Student: The target is a beta-lactamase-inhibitor-like PepSY-like domain-containing protein from Thiothrix: MKQVLLATILLGALPTALAFDTACDPLIKASEAKLAQESWHSVTETKDEKIQAIKLKGEYFVEFDGKWQKAPMDMDQAEKAAIELIKSDTIKITDCKEENPETVDGVEMMVFSYSSEMLGSGIPKTTSKLYIGKEDGLPYKTLLDQEGSMNTIKYKDISPPKI

The starting design is an 80-residue minibinder: EIKGVEAIELKSDEIVVALFVDKDGKTSPQKFDVNDPLSPAILMIRGVSFQDLEDGKRYLATYKDSKGKERRAELTEIVQ

The two are predicted to dock like this:
């Protein structure tokens, strides 16, 4: 059975200080730490293909069909808006739990699991593991919906994409 | 700046492509991982709403194009 698609992930998550579980704070803090970074390279590996994006010097780039281009949107503003949807109960984050720490590529990580869902959408709950650098609080890796896809983020030595 | 979404297409069971249009009428595609909660947030900010039509098998995306016309796309699993 295939997982719930874009059509169903999107509309049901949750608000607000009243509904938001403080055990889930590490998710918000990691996102805020990333928003403060001047540059990053994000790579998501799915079973079928790779999704890439770069932030560098205030500009955003995405790769499509092997070719890089300027992103159609300000990706940091999109992430900030996603945080607001989480805080407003439009995207509900639950089941937040710190897992055993791990070392990934020489960096010590706090490993944090959570579930996300959109209430009223019929979307099944999805589960993710977020790897947060213990020393810098930055997100480095996310295992999305168990083994469906994996995101990794680099913050150093980011080169301009070939356009 | 993005004025709207011109089209949404399910490219695979994990990838959706949205065709964005800017204020000058130029279109730009972007891929989204359906398992990433940031993906739905981005599309909702652009006015896309989604409704599960058949227990995770069919979905309805409702959005407005750059001219304000409401459009609907049914999304289904592509891979059997």

What is the site like?

Tutor: It includes the target's hydrophobic Phe64, Pro72, Met118 and Ile123, a helix bearing Ala78, Ala81 and Ala82, and the acidic Glu49 and Asp65. Every structure and change in binding here is predicted, not measured.

Student: Which way does affinity move with Lys57Glu/Glu77Gly in the binder?

Tutor: Downward, by prediction. These loop substitutions reverse one charge and remove another. Neither this design nor the start has a reliable placement on the target, so contacts cannot say why.

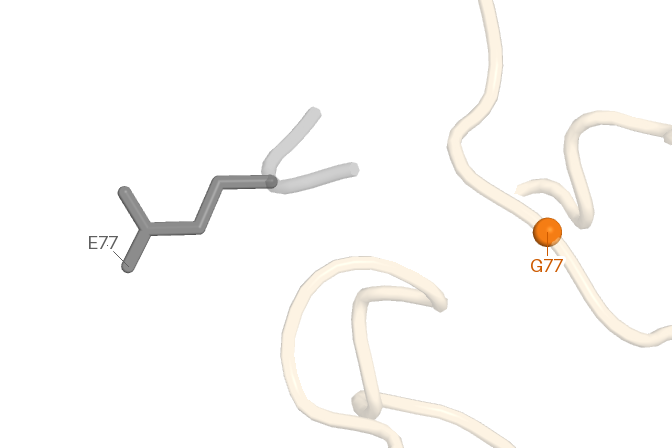
Glu77Gly, with the old binder overlaid on the new pose and no target residue near enough to draw; close-ups show old side chains gray, new ones orange and target residues blue. Dashes in these pictures mark polar contacts in a single prediction; a bond that most other predictions lack is treated as absent in the text.

Student: Is Gln30Phe/Ala41Val a poorer binder than the start?

Tutor: Yes, it is predicted to be poorer. It adds hydrophobic bulk to the third strand and the helix, but the binding mode stays uncertain, and neither substitution can be blamed alone.

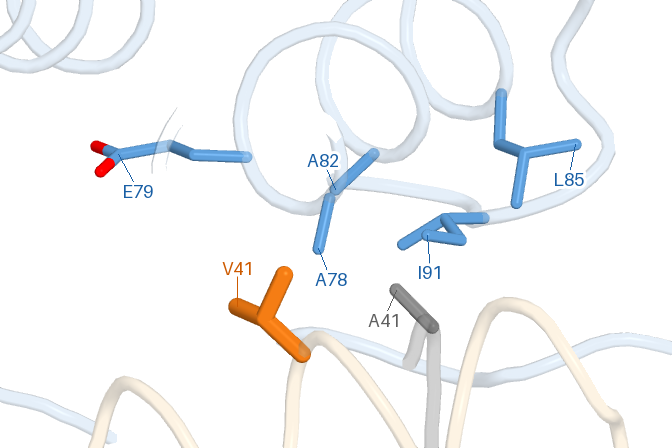
Ala41Val with target Ala78, Glu79, Ala82, Leu85 and Ile91.

Student: Should Pro37His go into affinity maturation?

Tutor: No, it seems to undermine predicted binding. Histidine replaces a rigid proline in the helix, with no trustworthy pose to explain the decline.

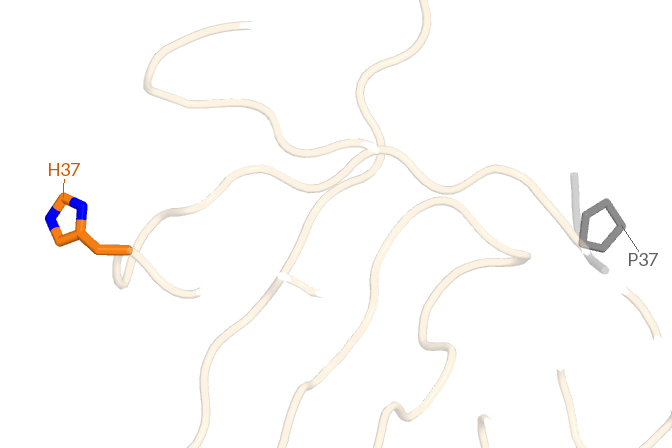
Pro37His, with the old binder overlaid on the new pose and no target residue in drawing range.

Student: Would Glu14Ala/Asp33Glu bind better or worse?

Tutor: Worse than the start, as modelled. A loop loses an acid and an acidic side chain on the third strand lengthens. Their contacts are unresolved.

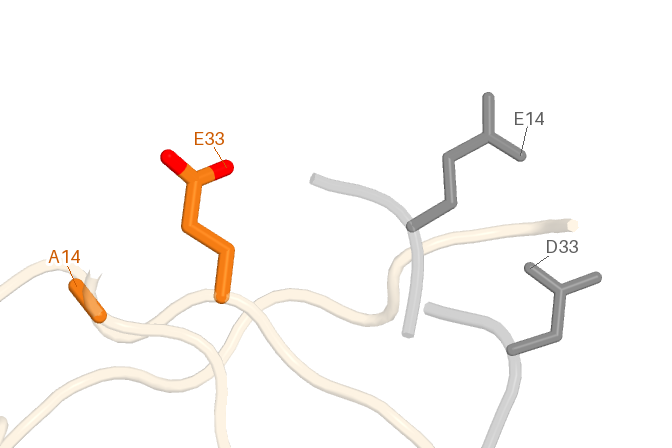
Glu14Ala/Asp33Glu, with the old binder overlaid on the new pose and no target residue close enough to show.

Student: Where does Leu38Gln take affinity?

Tutor: Predicted affinity falls. A hydrophobic helix residue becomes polar, which might remove useful packing surface, though without a dependable pose that is only an inference.

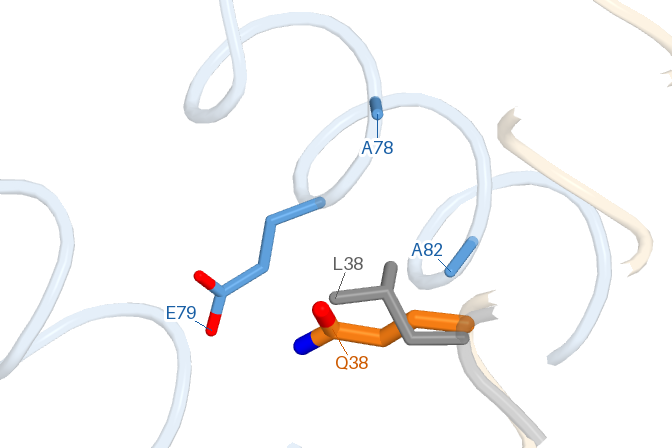
Leu38Gln with target Ala78, Glu79 and Ala82.

Student: Does Phe20Arg make a poorer binder?

Tutor: Yes, according to the prediction. An aromatic ring on the second strand gives way to a flexible, positive side chain. The docking is too uncertain to supply a cause.

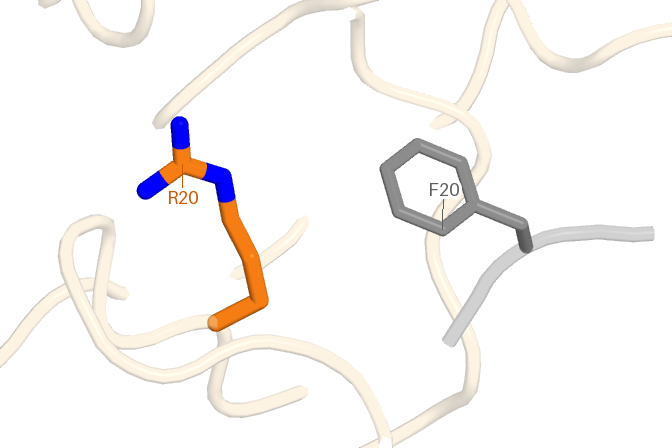
Phe20Arg, with the old binder overlaid on the new pose and no target residue near enough to appear.

Student: Is Lys11Gln/Glu77Ala worth carrying forward?

Tutor: No, it appears to weaken computed binding. Charges disappear from the first strand and a loop, and again there are no reliable contacts to compare.

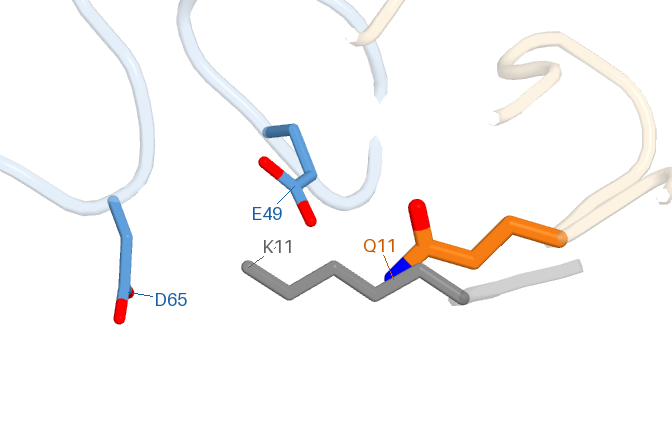
Lys11Gln with target Glu49 and Asp65.

Student: Would Asp52Ser bind better or worse?

Tutor: It is expected to bind worse, so the start remains the current lead. Serine removes a negative charge from the fourth strand while staying small and polar, and the binder's placement is still unsettled.

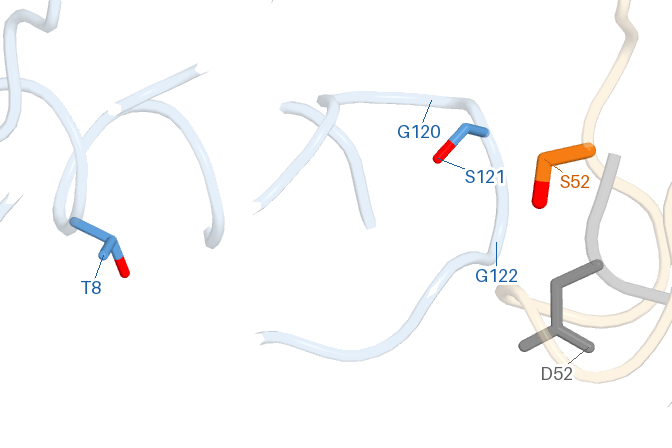
Asp52Ser with target Thr8, Gly120, Ser121 and Gly122.

Student: Which way does affinity move with Pro40Leu?

Tutor: Sharply upward in the prediction, and this becomes the current lead. The proline version has no credible pose, whereas Leu40, in the helix, rests against target Met118 and Ile123. Leucine plausibly suits that hydrophobic pair, and it restores a backbone NH that may steady the helix. The substitution does both at once, so either could matter.

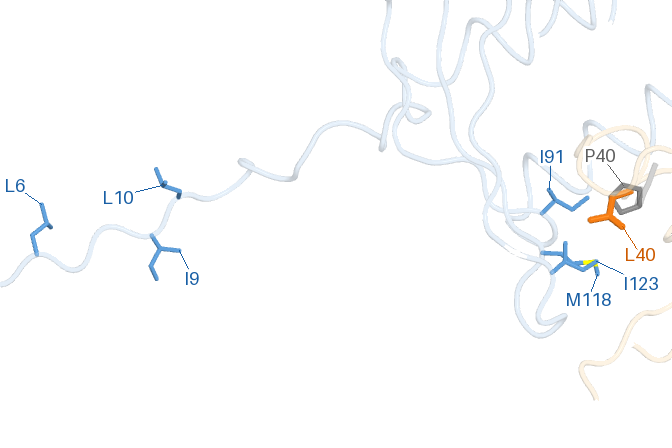
Pro40Leu with target residues including Ile91, Met118 and Ile123.

Student: Is Phe50Asp, added to that, a poorer binder than the current lead?

Tutor: Yes, far poorer by prediction. Phe50, on the fourth strand, only grazes target Ser121 and Ile123, yet with aspartate the pose becomes unreliable. So light a contact hardly explains the drop. Perhaps the ring also supports the binder's fold, or a charge is unwelcome beside the target's isoleucine.

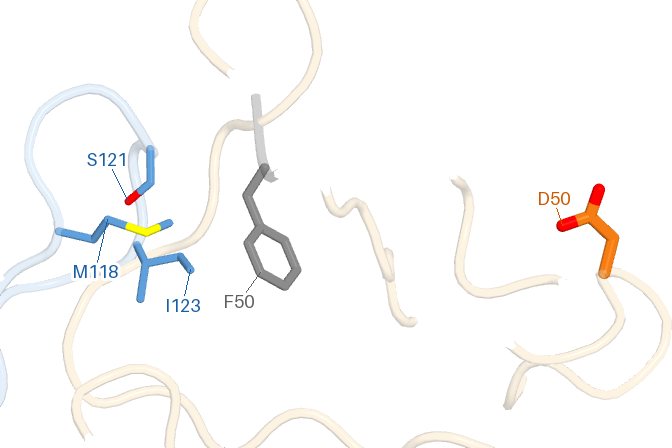
Phe50Asp, overlaid on the earlier design's pose, with target Met118, Ser121 and Ile123.

Student: Should Asp52Pro go into affinity maturation?

Tutor: It is optional, as predicted binding seems unaffected. Asp52 lies against target Gly122, and proline keeps that contact while adding Ser121. Binder Asn35 also meets target Asp145, and binder Phe50 settles onto target Ser121. The extra contacts bring no clear benefit, and the current lead keeps Asp52.

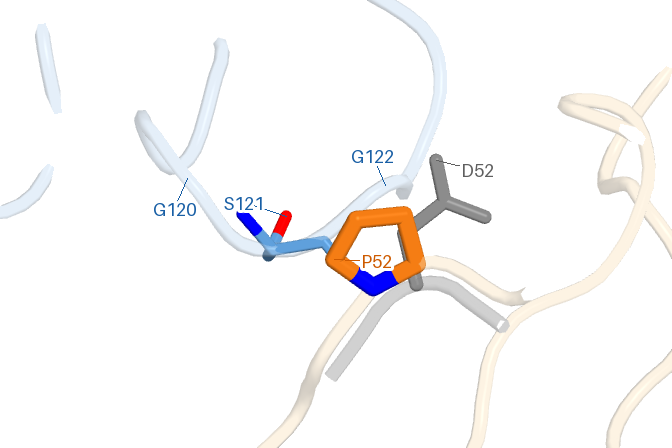
Asp52Pro with target Gly120, Ser121 and Gly122.

Student: Would Val34Leu bind better or worse than the current lead?

Tutor: Better, as modelled, so it joins Leu40 in the current lead. Valine in this loop just brushes target Ile123, while leucine packs against it, probably because of its longer reach. Elsewhere, binder Asp13 gains packing on target Thr46 and hydrogen bonds to Thr46 and the Lys47 backbone, while binder Lys11 loses its salt bridge to target Asp65. The effect may therefore extend beyond the loop.

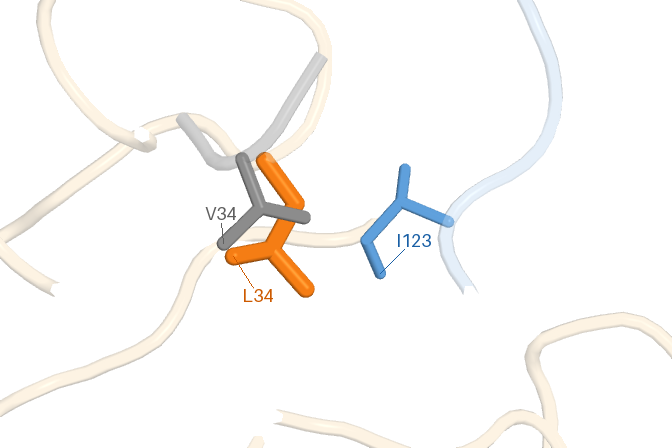
Val34Leu with target Ile123.

Student: What does Arg46Val/Asp52Pro do to affinity?

Tutor: Predicted affinity rises, and both substitutions enter the current lead. Local contacts explain little: helix position 46 skims target Met73 with either side chain, and position 52 stays against target Gly122. Farther off, binder Ser28 gains a hydrogen bond to target Gln69, binder Lys31 a salt bridge to target Asp65, and binder Phe50 packing on target Ser121, while those Asp13 contacts vanish. Asp52Pro alone is about neutral, which hints at a role for Val46, but that comparison lacks Leu34, so the credit stays with the pair.

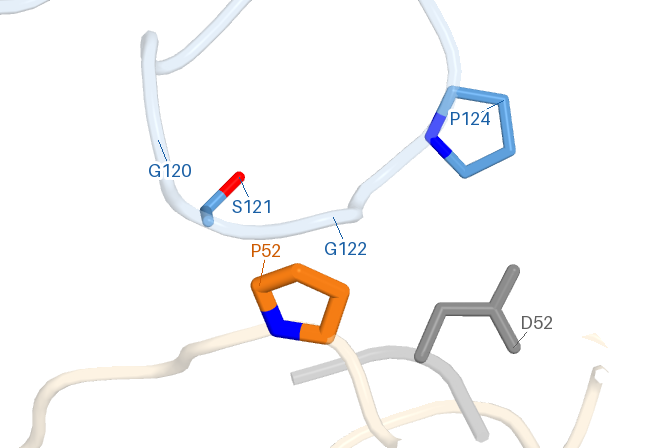
Asp52Pro with target Gly120, Ser121, Gly122 and Pro124.

Student: Is Val17Ile/Phe50Glu a poorer binder than the current lead?

Tutor: Yes, it is computed to be much poorer. In the current lead, Val17 on the second strand sits against target Phe64, and Phe50 against target Ser121 and Ile123. The variant has no dependable pose. The echo of Phe50Asp casts suspicion on the acid, although the larger isoleucine could contribute.

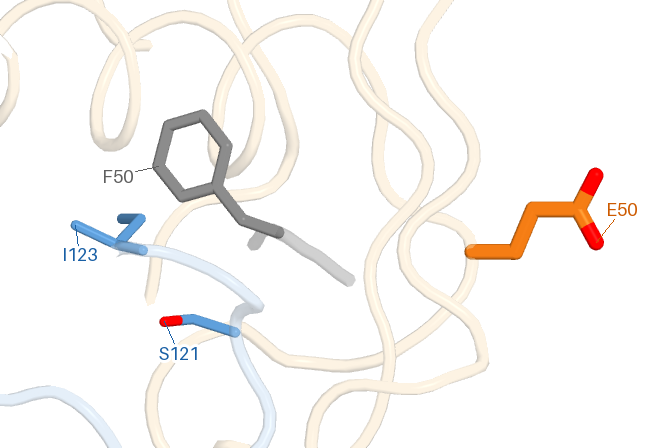
Phe50Glu, overlaid on the earlier design's pose, with target Ser121 and Ile123.

Student: Does Tyr59Glu belong in affinity maturation?

Tutor: No, it seems to erode predicted binding. Tyr59, on the fifth strand, covers target Gly122, Ile123 and Pro124. Glutamate loses Pro124, and binder Leu34 also stops packing on target Ile123. A broad ring likely fits this nonpolar stretch better than a carboxylate, which prefers water.

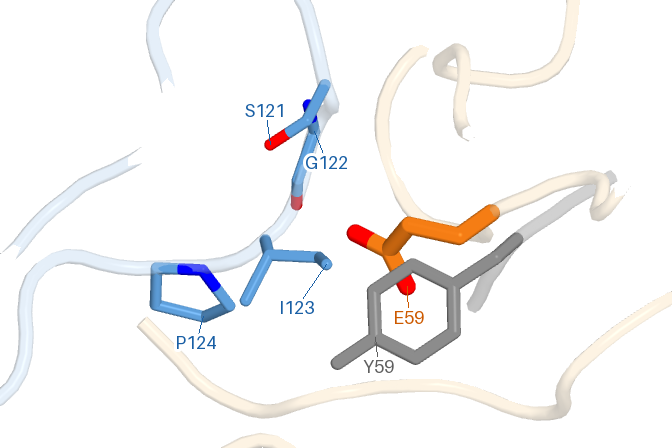
Tyr59Glu with target Ser121, Gly122, Ile123 and Pro124.

Student: Would Glu1Arg/Phe50Tyr bind better or worse?

Tutor: Worse than the current lead, by prediction. Glu1, in the terminal loop, makes a backbone-to-backbone hydrogen bond with target Pro72, which arginine scarcely reaches. Tyr50 keeps the ring's contacts with target Ser121 and Ile123, but binder Leu40 loses its packing on target Met118, and binder Tyr59 on target Pro124. The hydrogen bond to target Gln69 passes from binder Ser28 to the Pro29 backbone. The added hydroxyl may disturb its neighbours, but the two substitutions cannot be separated.

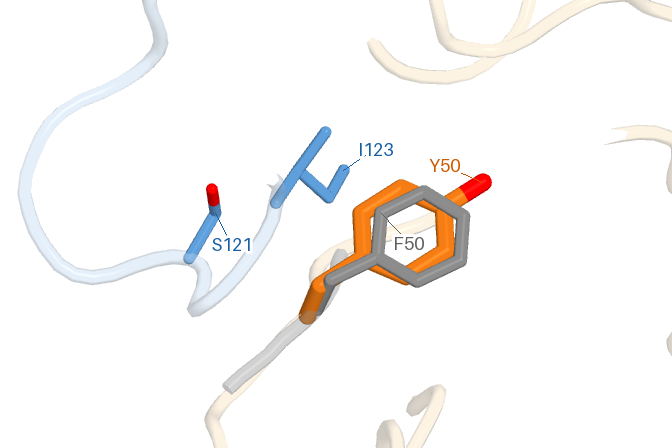
Phe50Tyr with target Ser121 and Ile123.

Student: Which design comes out best overall?

Tutor: Val34Leu/Pro40Leu/Arg46Val/Asp52Pro, which is predicted to bind far better than the start and has a confidently modelled interface: EIKGVEAIELKSDEIVVALFVDKDGKTSPQKFDLNDPLSLAILMIVGVSFQPLEDGKRYLATYKDSKGKERRAELTEIVQ

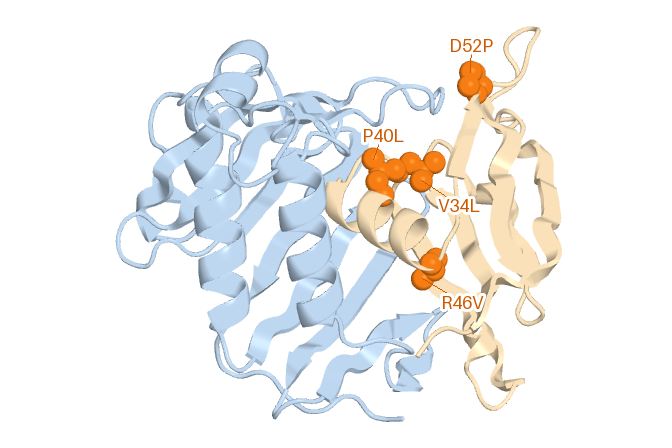
The whole final complex, with the target pale blue, the binder pale orange and side chains that differ from the start as orange spheres.

Student: What does this target want from a binder?

Tutor: The predictions favor hydrophobic cover for the target loop from Met118 to Pro124. On the binder, that means leucine at 40 and 34, each supported by a single substitution, and aromatic rings at Phe50 and Tyr59. Val46 and Pro52 are favored together.

Other positions rest mainly on the modelled contacts. The binder's Ala41, Ile42, Met44 and Ile45 offer nonpolar side chains to the target helix. Binder Val17 and Pro29 meet target Phe64, binder Ile2 and Phe20 meet target Pro72, and the positive Lys31 pairs with target Glu49 and Asp65.

The predictions argue against acids at binder positions 50 and 59 and against proline at 40. With less structural support, they also disfavor replacing Leu38 with glutamine or Phe20 with arginine.